Side-chain replacements in a minibinder against a transglutaminase-like domain-containing protein

Target sequence: MKFSVSGALSYEVRSAATFILNIHALRTPAQAVLEETFSVDPYCKSEELSSYGENRYVRFEVTKPAYLNINYHAVIDTSFKQTAGDLLTDIPVIQLDTKVLPYFFPSRYCQSDKLFRFAHNKFGKITNAFEKVMALTDWIHDNVEYLSGSTTSQTSAYDTVTEQAGVCRDFAHLGIALCRALDIPARYFTGYAYQLNPPDFHACFEAFIGHDWVIFDATKLVPLNGLVKIATGRDAADAAIATIFGDVNCTFISASCQLADTSFEPFYYDSNNPYGLTYL

Starting binder sequence: MRHTIEVNLAEVDDIISFFDVLGPIMKARGLTPREMIAVRRQLRRLIDELGISDAEGLLELIRAWIKEEGFPVEEDSSGVGSIYFYVPKN

All structures and binding outcomes here are computed predictions, not measurements.

1. With I16M and R63L, the binder is predicted to grip the target worse than the starting design, our reference. In helix 1, binder Ile16 rests against a hydrophobic patch formed by target Leu115, Phe118, Tyr158 and Val161. Methionine stays on the patch but loses Tyr158. Binder position 63, in helix 3, makes no lasting contact with either side chain, so the likelier cause is that flexible methionine fits less snugly than branched isoleucine. The reference stays.

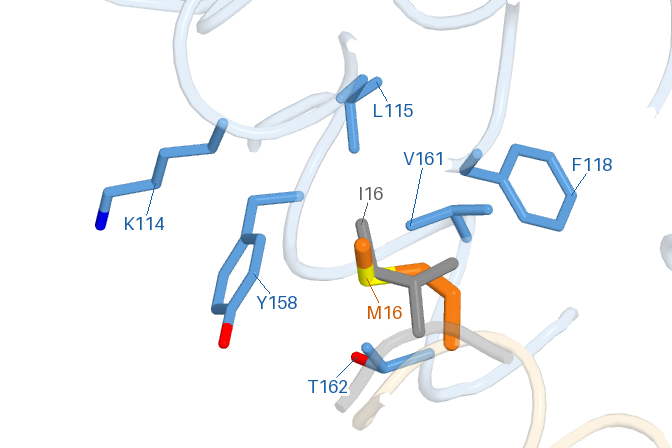
I16M beside target Leu115, Phe118, Tyr158 and Val161, with the old side chain gray, the new one orange and target residues blue. Throughout, dashed lines are the polar contacts of just the one model drawn; a bond that most other predictions lack is treated as absent in the text.

2. R34V with R40S seems to hurt predicted binding. Both replacements shorten arginines in helix 2. Binder Val34 only grazes target Leu147, against which the arginine packs. Binder Ser40 keeps the hydrogen bond to the backbone of target Thr162, but gives up packing on Glu163 and Gln164 and the hydrogen bond to Gln164. Lost reach at either site could explain the decline, and neither replacement is kept.

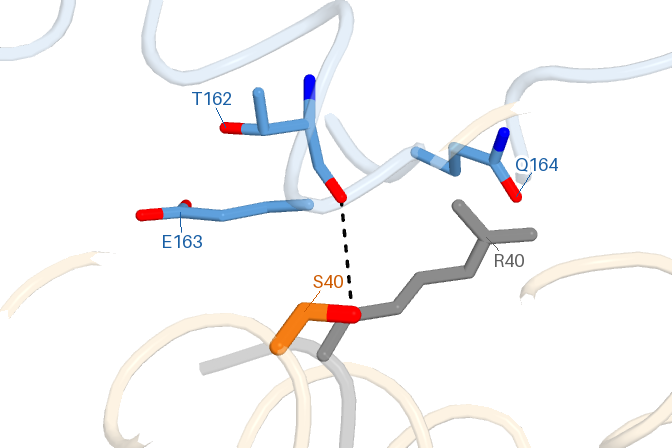
R40S with target Thr162, Glu163 and Gln164.

3. For I37Y and R44A, the model expects binding to fall. In the reference, helix 2 lays Ile37 against target Glu145 and Ala165, while its Arg44 packs against target Tyr158, forms a salt bridge with Asp159 and hydrogen-bonds to Thr162. The new design cannot be placed reliably on the target, so its contacts are unknown. Crowding by tyrosine and loss of the arginine's interactions are both plausible causes. The reference stands.

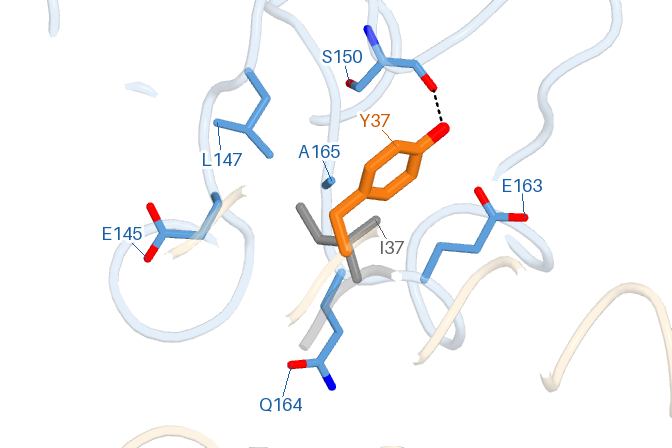
I37Y near target Glu145, Leu147, Glu163 and Ala165.

4. With F19I and R34Q, the modelled grip is weaker. In helix 1, binder Ile19 touches target Thr162 just as phenylalanine does, while neighboring binder Asp20 trades packing on target Phe118 for a hydrogen bond to Gln164. Binder Gln34 scarcely reaches the arginine's partner, target Leu147. Both new side chains are smaller and may cover less surface. The pair is dropped.

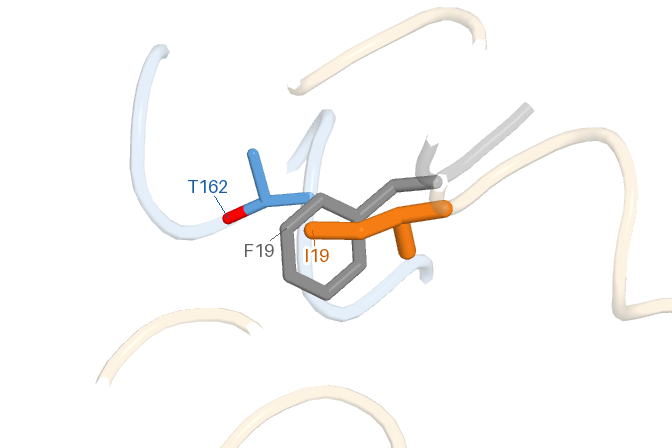
F19I next to target Thr162.

5. I15E with I37L seems to help predicted binding. In helix 1, binder Ile15 only brushes target Tyr158, whereas glutamate hydrogen-bonds to it and packs against both it and Thr162. A carboxylate is a natural partner for a tyrosine hydroxyl. Binder Leu37 keeps target Ala165 and exchanges Glu145 for Glu163. Elsewhere, binder Asp13 gains a salt bridge to target Arg117, binder Pro33 reaches target Leu147, and binder Arg34 hydrogen-bonds to the backbone of target Ser148. The credit cannot be divided, and both replacements enter the new reference.

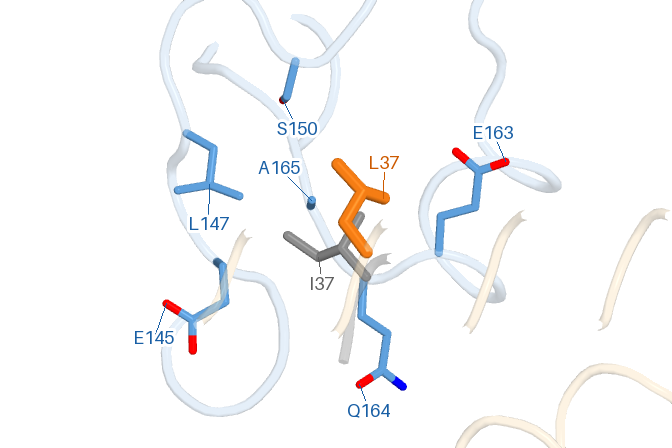
I37L among target Glu145, Leu147, Glu163 and Ala165.

6. For F19I and P33Y, the model expects binding to fall sharply. Binder Pro33, in helix 2, lies against target Glu145 and Leu147, but tyrosine retains only Glu145. Binder Ile19 still meets target Thr162, though binder Arg40 loses its hydrogen bond to that residue's backbone. The large ring may fit poorly where compact proline sits, but F19I also appears in design 4 and may share the blame. Neither is kept.

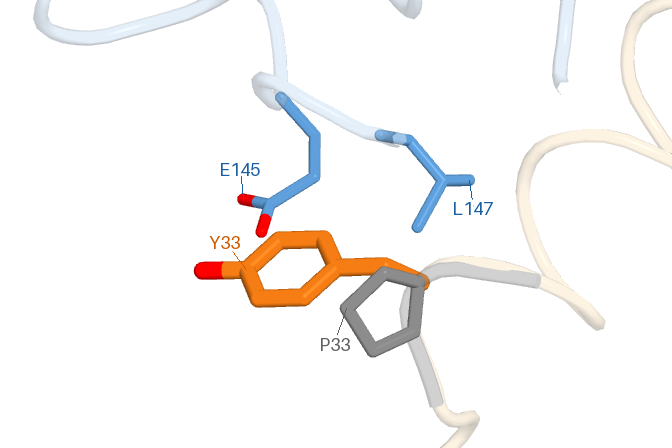
P33Y with target Glu145 and Leu147.

7. With F19W and P33A, the binder is predicted to hold the target less well. Binder Trp19 still packs against target Thr162, and binder Ala33 against target Glu145 and Leu147. The contacts do not explain this result, and the reference is unchanged.

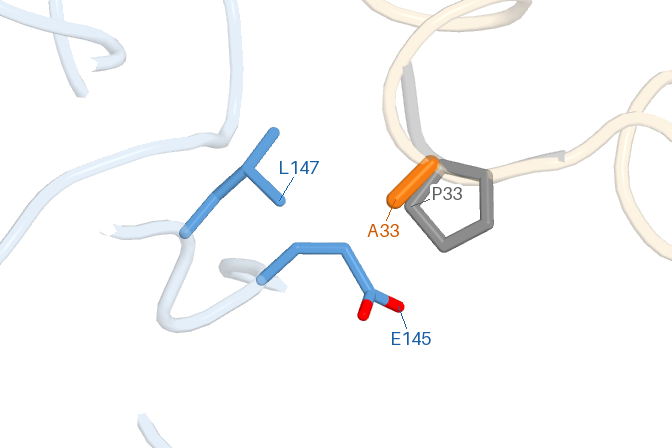
P33A with target Glu145 and Leu147.

8. M36R with R40F appears to strengthen computed binding. In helix 2, binder Met36 hardly meets target Glu145, while arginine forms a salt bridge with it. Binder Phe40 preserves the packing on target Glu163 and Gln164 without the old arginine's hydrogen bonds, and the backbone of binder Phe19 picks up a hydrogen bond to target Gln164. Pairing a positive charge with the glutamate is an attractive explanation, though M36R is not tested alone. This design becomes the reference.

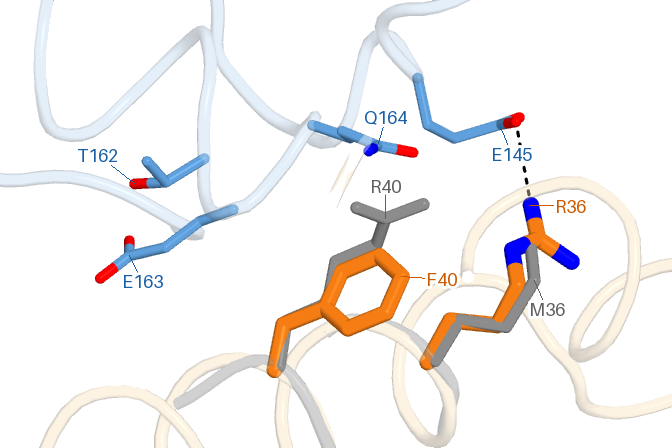
R40F and M36R with target Glu145, Thr162, Glu163 and Gln164.

9. For P24E and F40R, binding is expected to fall. Binder position 24, in helix 1, has no persistent target contact before or after. Restoring binder Arg40 recovers its hydrogen bonds to target Thr162 and Gln164, yet helix 1 loses the Phe19 backbone bond and some packing on target Leu115 and Phe118. Either replacement might unsettle that helix, so hydrogen bonds gained at one site need not improve the whole interface. The reference stays.

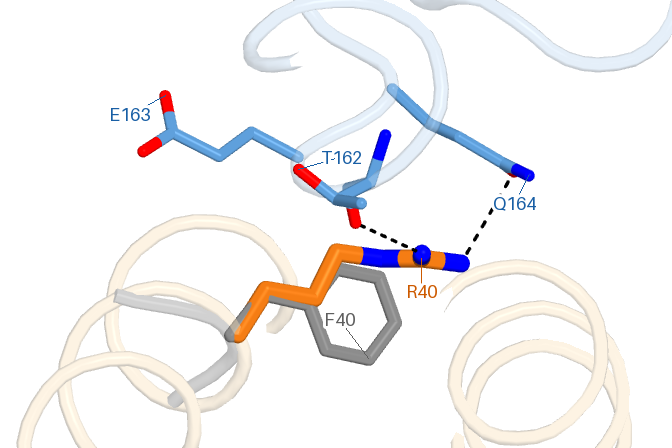
F40R beside target Thr162, Glu163 and Gln164.

10. With D13A and D20S, the predicted grip is about the same. Alanine in the binder's loop removes Asp13's packing and salt bridge with target Arg117. In helix 1, binder Asp20 packs against target Phe118 and pairs with Lys122, whereas serine only skims Phe118, Trp139 and Gln164. These salt bridges seem to add little, perhaps because water competes well for the charges. The replacements are not carried forward.

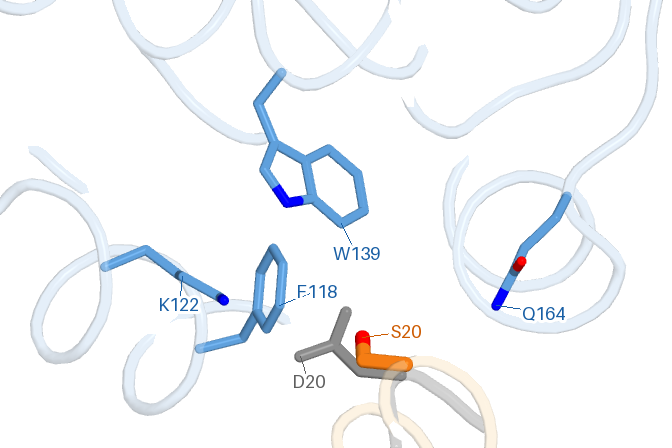
D20S near target Phe118, Lys122, Trp139 and Gln164.

11. F19N with F40H seems to hurt predicted binding badly. Binder Asn19 still touches target Thr162 and adds a hydrogen bond to its backbone, but the bond to target Gln164 disappears, as does the one from binder Arg44 to target Thr162. Binder His40 keeps phenylalanine's partners, target Glu163 and Gln164. Exchanging nonpolar rings for polar groups may impose a cost of shedding water that the new bond cannot repay. Both are discarded.

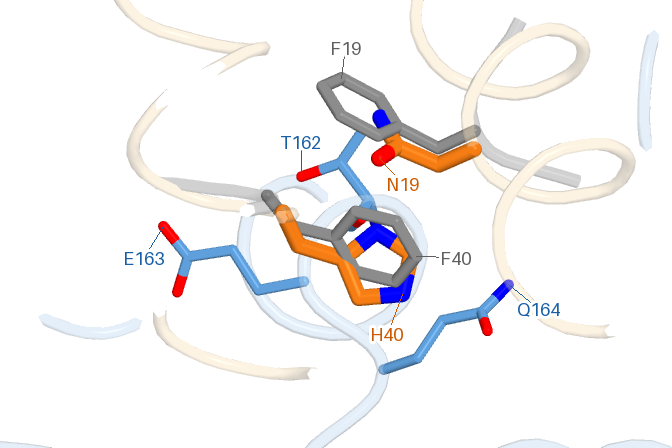
F40H and F19N with target Thr162, Glu163 and Gln164.

12. For R34S and L37V, the model expects binding to fall. Binder Ser34 loses the arginine's hydrogen bond to the backbone of target Ser148. Binder Val37 makes only glancing contact with target Leu147, Glu163 and Ala165, where leucine packs against the last two. Both side chains appear too short to span the gap from helix 2, and the reference stands.

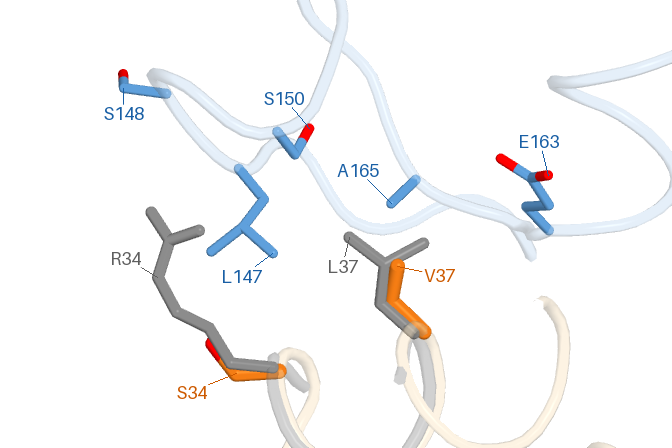
L37V and R34S with target Leu147, Ser148, Glu163 and Ala165.

13. With I16R and F40Y, the modelled grip is far worse. Binder Arg16 hydrogen-bonds to the backbone of target Lys114 and reaches Thr162, but loses isoleucine's contact with Phe118. Binder Tyr40 keeps the ring's packing and adds a hydrogen bond to target Gln164, while binder Arg44 loses its bond to target Thr162. A charge placed on the hydrophobic patch is the likeliest problem, although the tyrosine may contribute. Neither is kept.

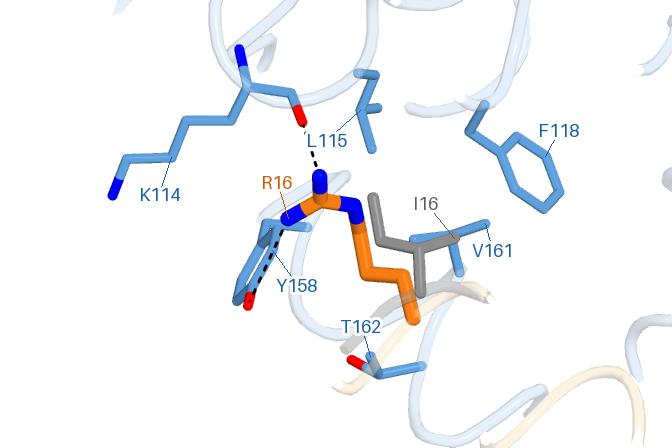
I16R among target Lys114, Leu115, Phe118, Tyr158 and Val161.

14. D13M with F40S seems to help predicted binding. Binder Met13 gives up the aspartate's salt bridge to target Arg117 and finds no stable partner. Binder Ser40 loses the ring's packing and only brushes target Thr162 and Glu163. In the binder's loop, however, Glu11 now packs against target Asn121, and the backbone of binder Val12 hydrogen-bonds to target Arg117. A better-seated loop may account for the gain, which the replaced residues' own contacts do not explain. Ser40 also occurs in the weaker design 2, so it cannot be assumed helpful by itself. Both replacements are carried forward.

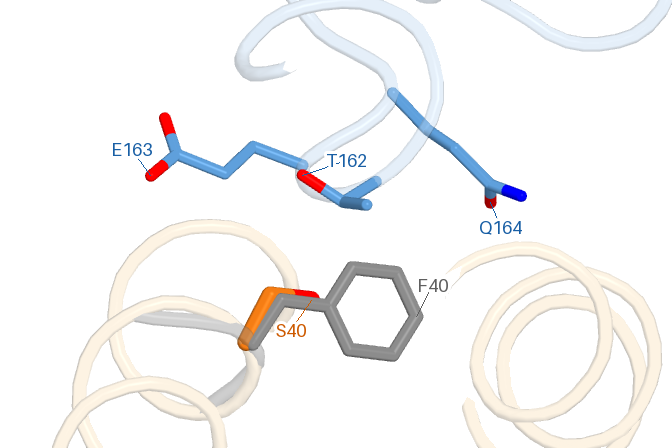
F40S beside target Thr162, Glu163 and Gln164.

Design 14 is the best overall. It carries D13M, I15E, M36R, I37L and R40S relative to the start, is predicted to bind far better, and has a confidently modelled interface.

Final binder sequence: MRHTIEVNLAEVMDEISFFDVLGPIMKARGLTPRERLAVSRQLRRLIDELGISDAEGLLELIRAWIKEEGFPVEEDSSGVGSIYFYVPKN

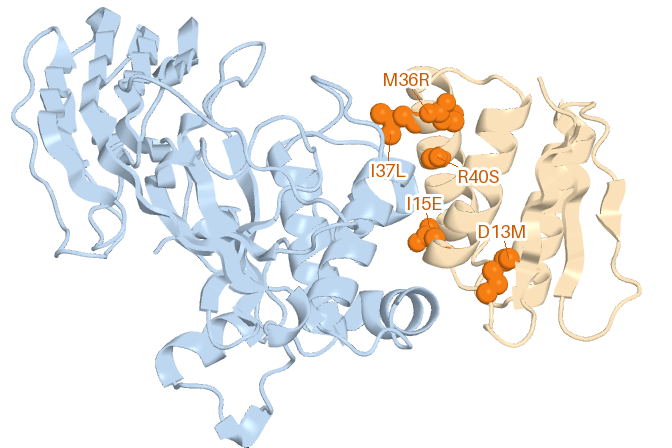
The whole final complex, with the target pale blue, the binder pale orange and side chains that differ from the start as orange spheres.

What does this target want from a binder? Along helix 1, the predictions favor branched, nonpolar isoleucine at position 16 for the patch of target Leu115, Phe118, Tyr158 and Val161. They also favor a hydrogen-bonding glutamate at 15 beside target Tyr158, and phenylalanine at 19 against target Thr162.

Helix 2 faces an acidic surface, and the favored designs meet it with arginines: binder Arg36 pairs with target Glu145, binder Arg41 with target Glu163, and binder Arg44 with target Asp159 and Glu163. Compact proline at 33 and leucine at 37 supply packing, while a long arginine at 34 reaches the target backbone. Binder position 40 depends on context and need not be large, and the salt bridges from positions 13 and 20 appear dispensable.

The predictions disfavor designs with methionine or arginine at binder position 16, isoleucine, tryptophan or asparagine at 19, tyrosine or alanine at 33, valine or tyrosine at 37, or shortened side chains at 34 and 44. Because every replacement is tested with a partner, each of these single-position preferences remains an inference.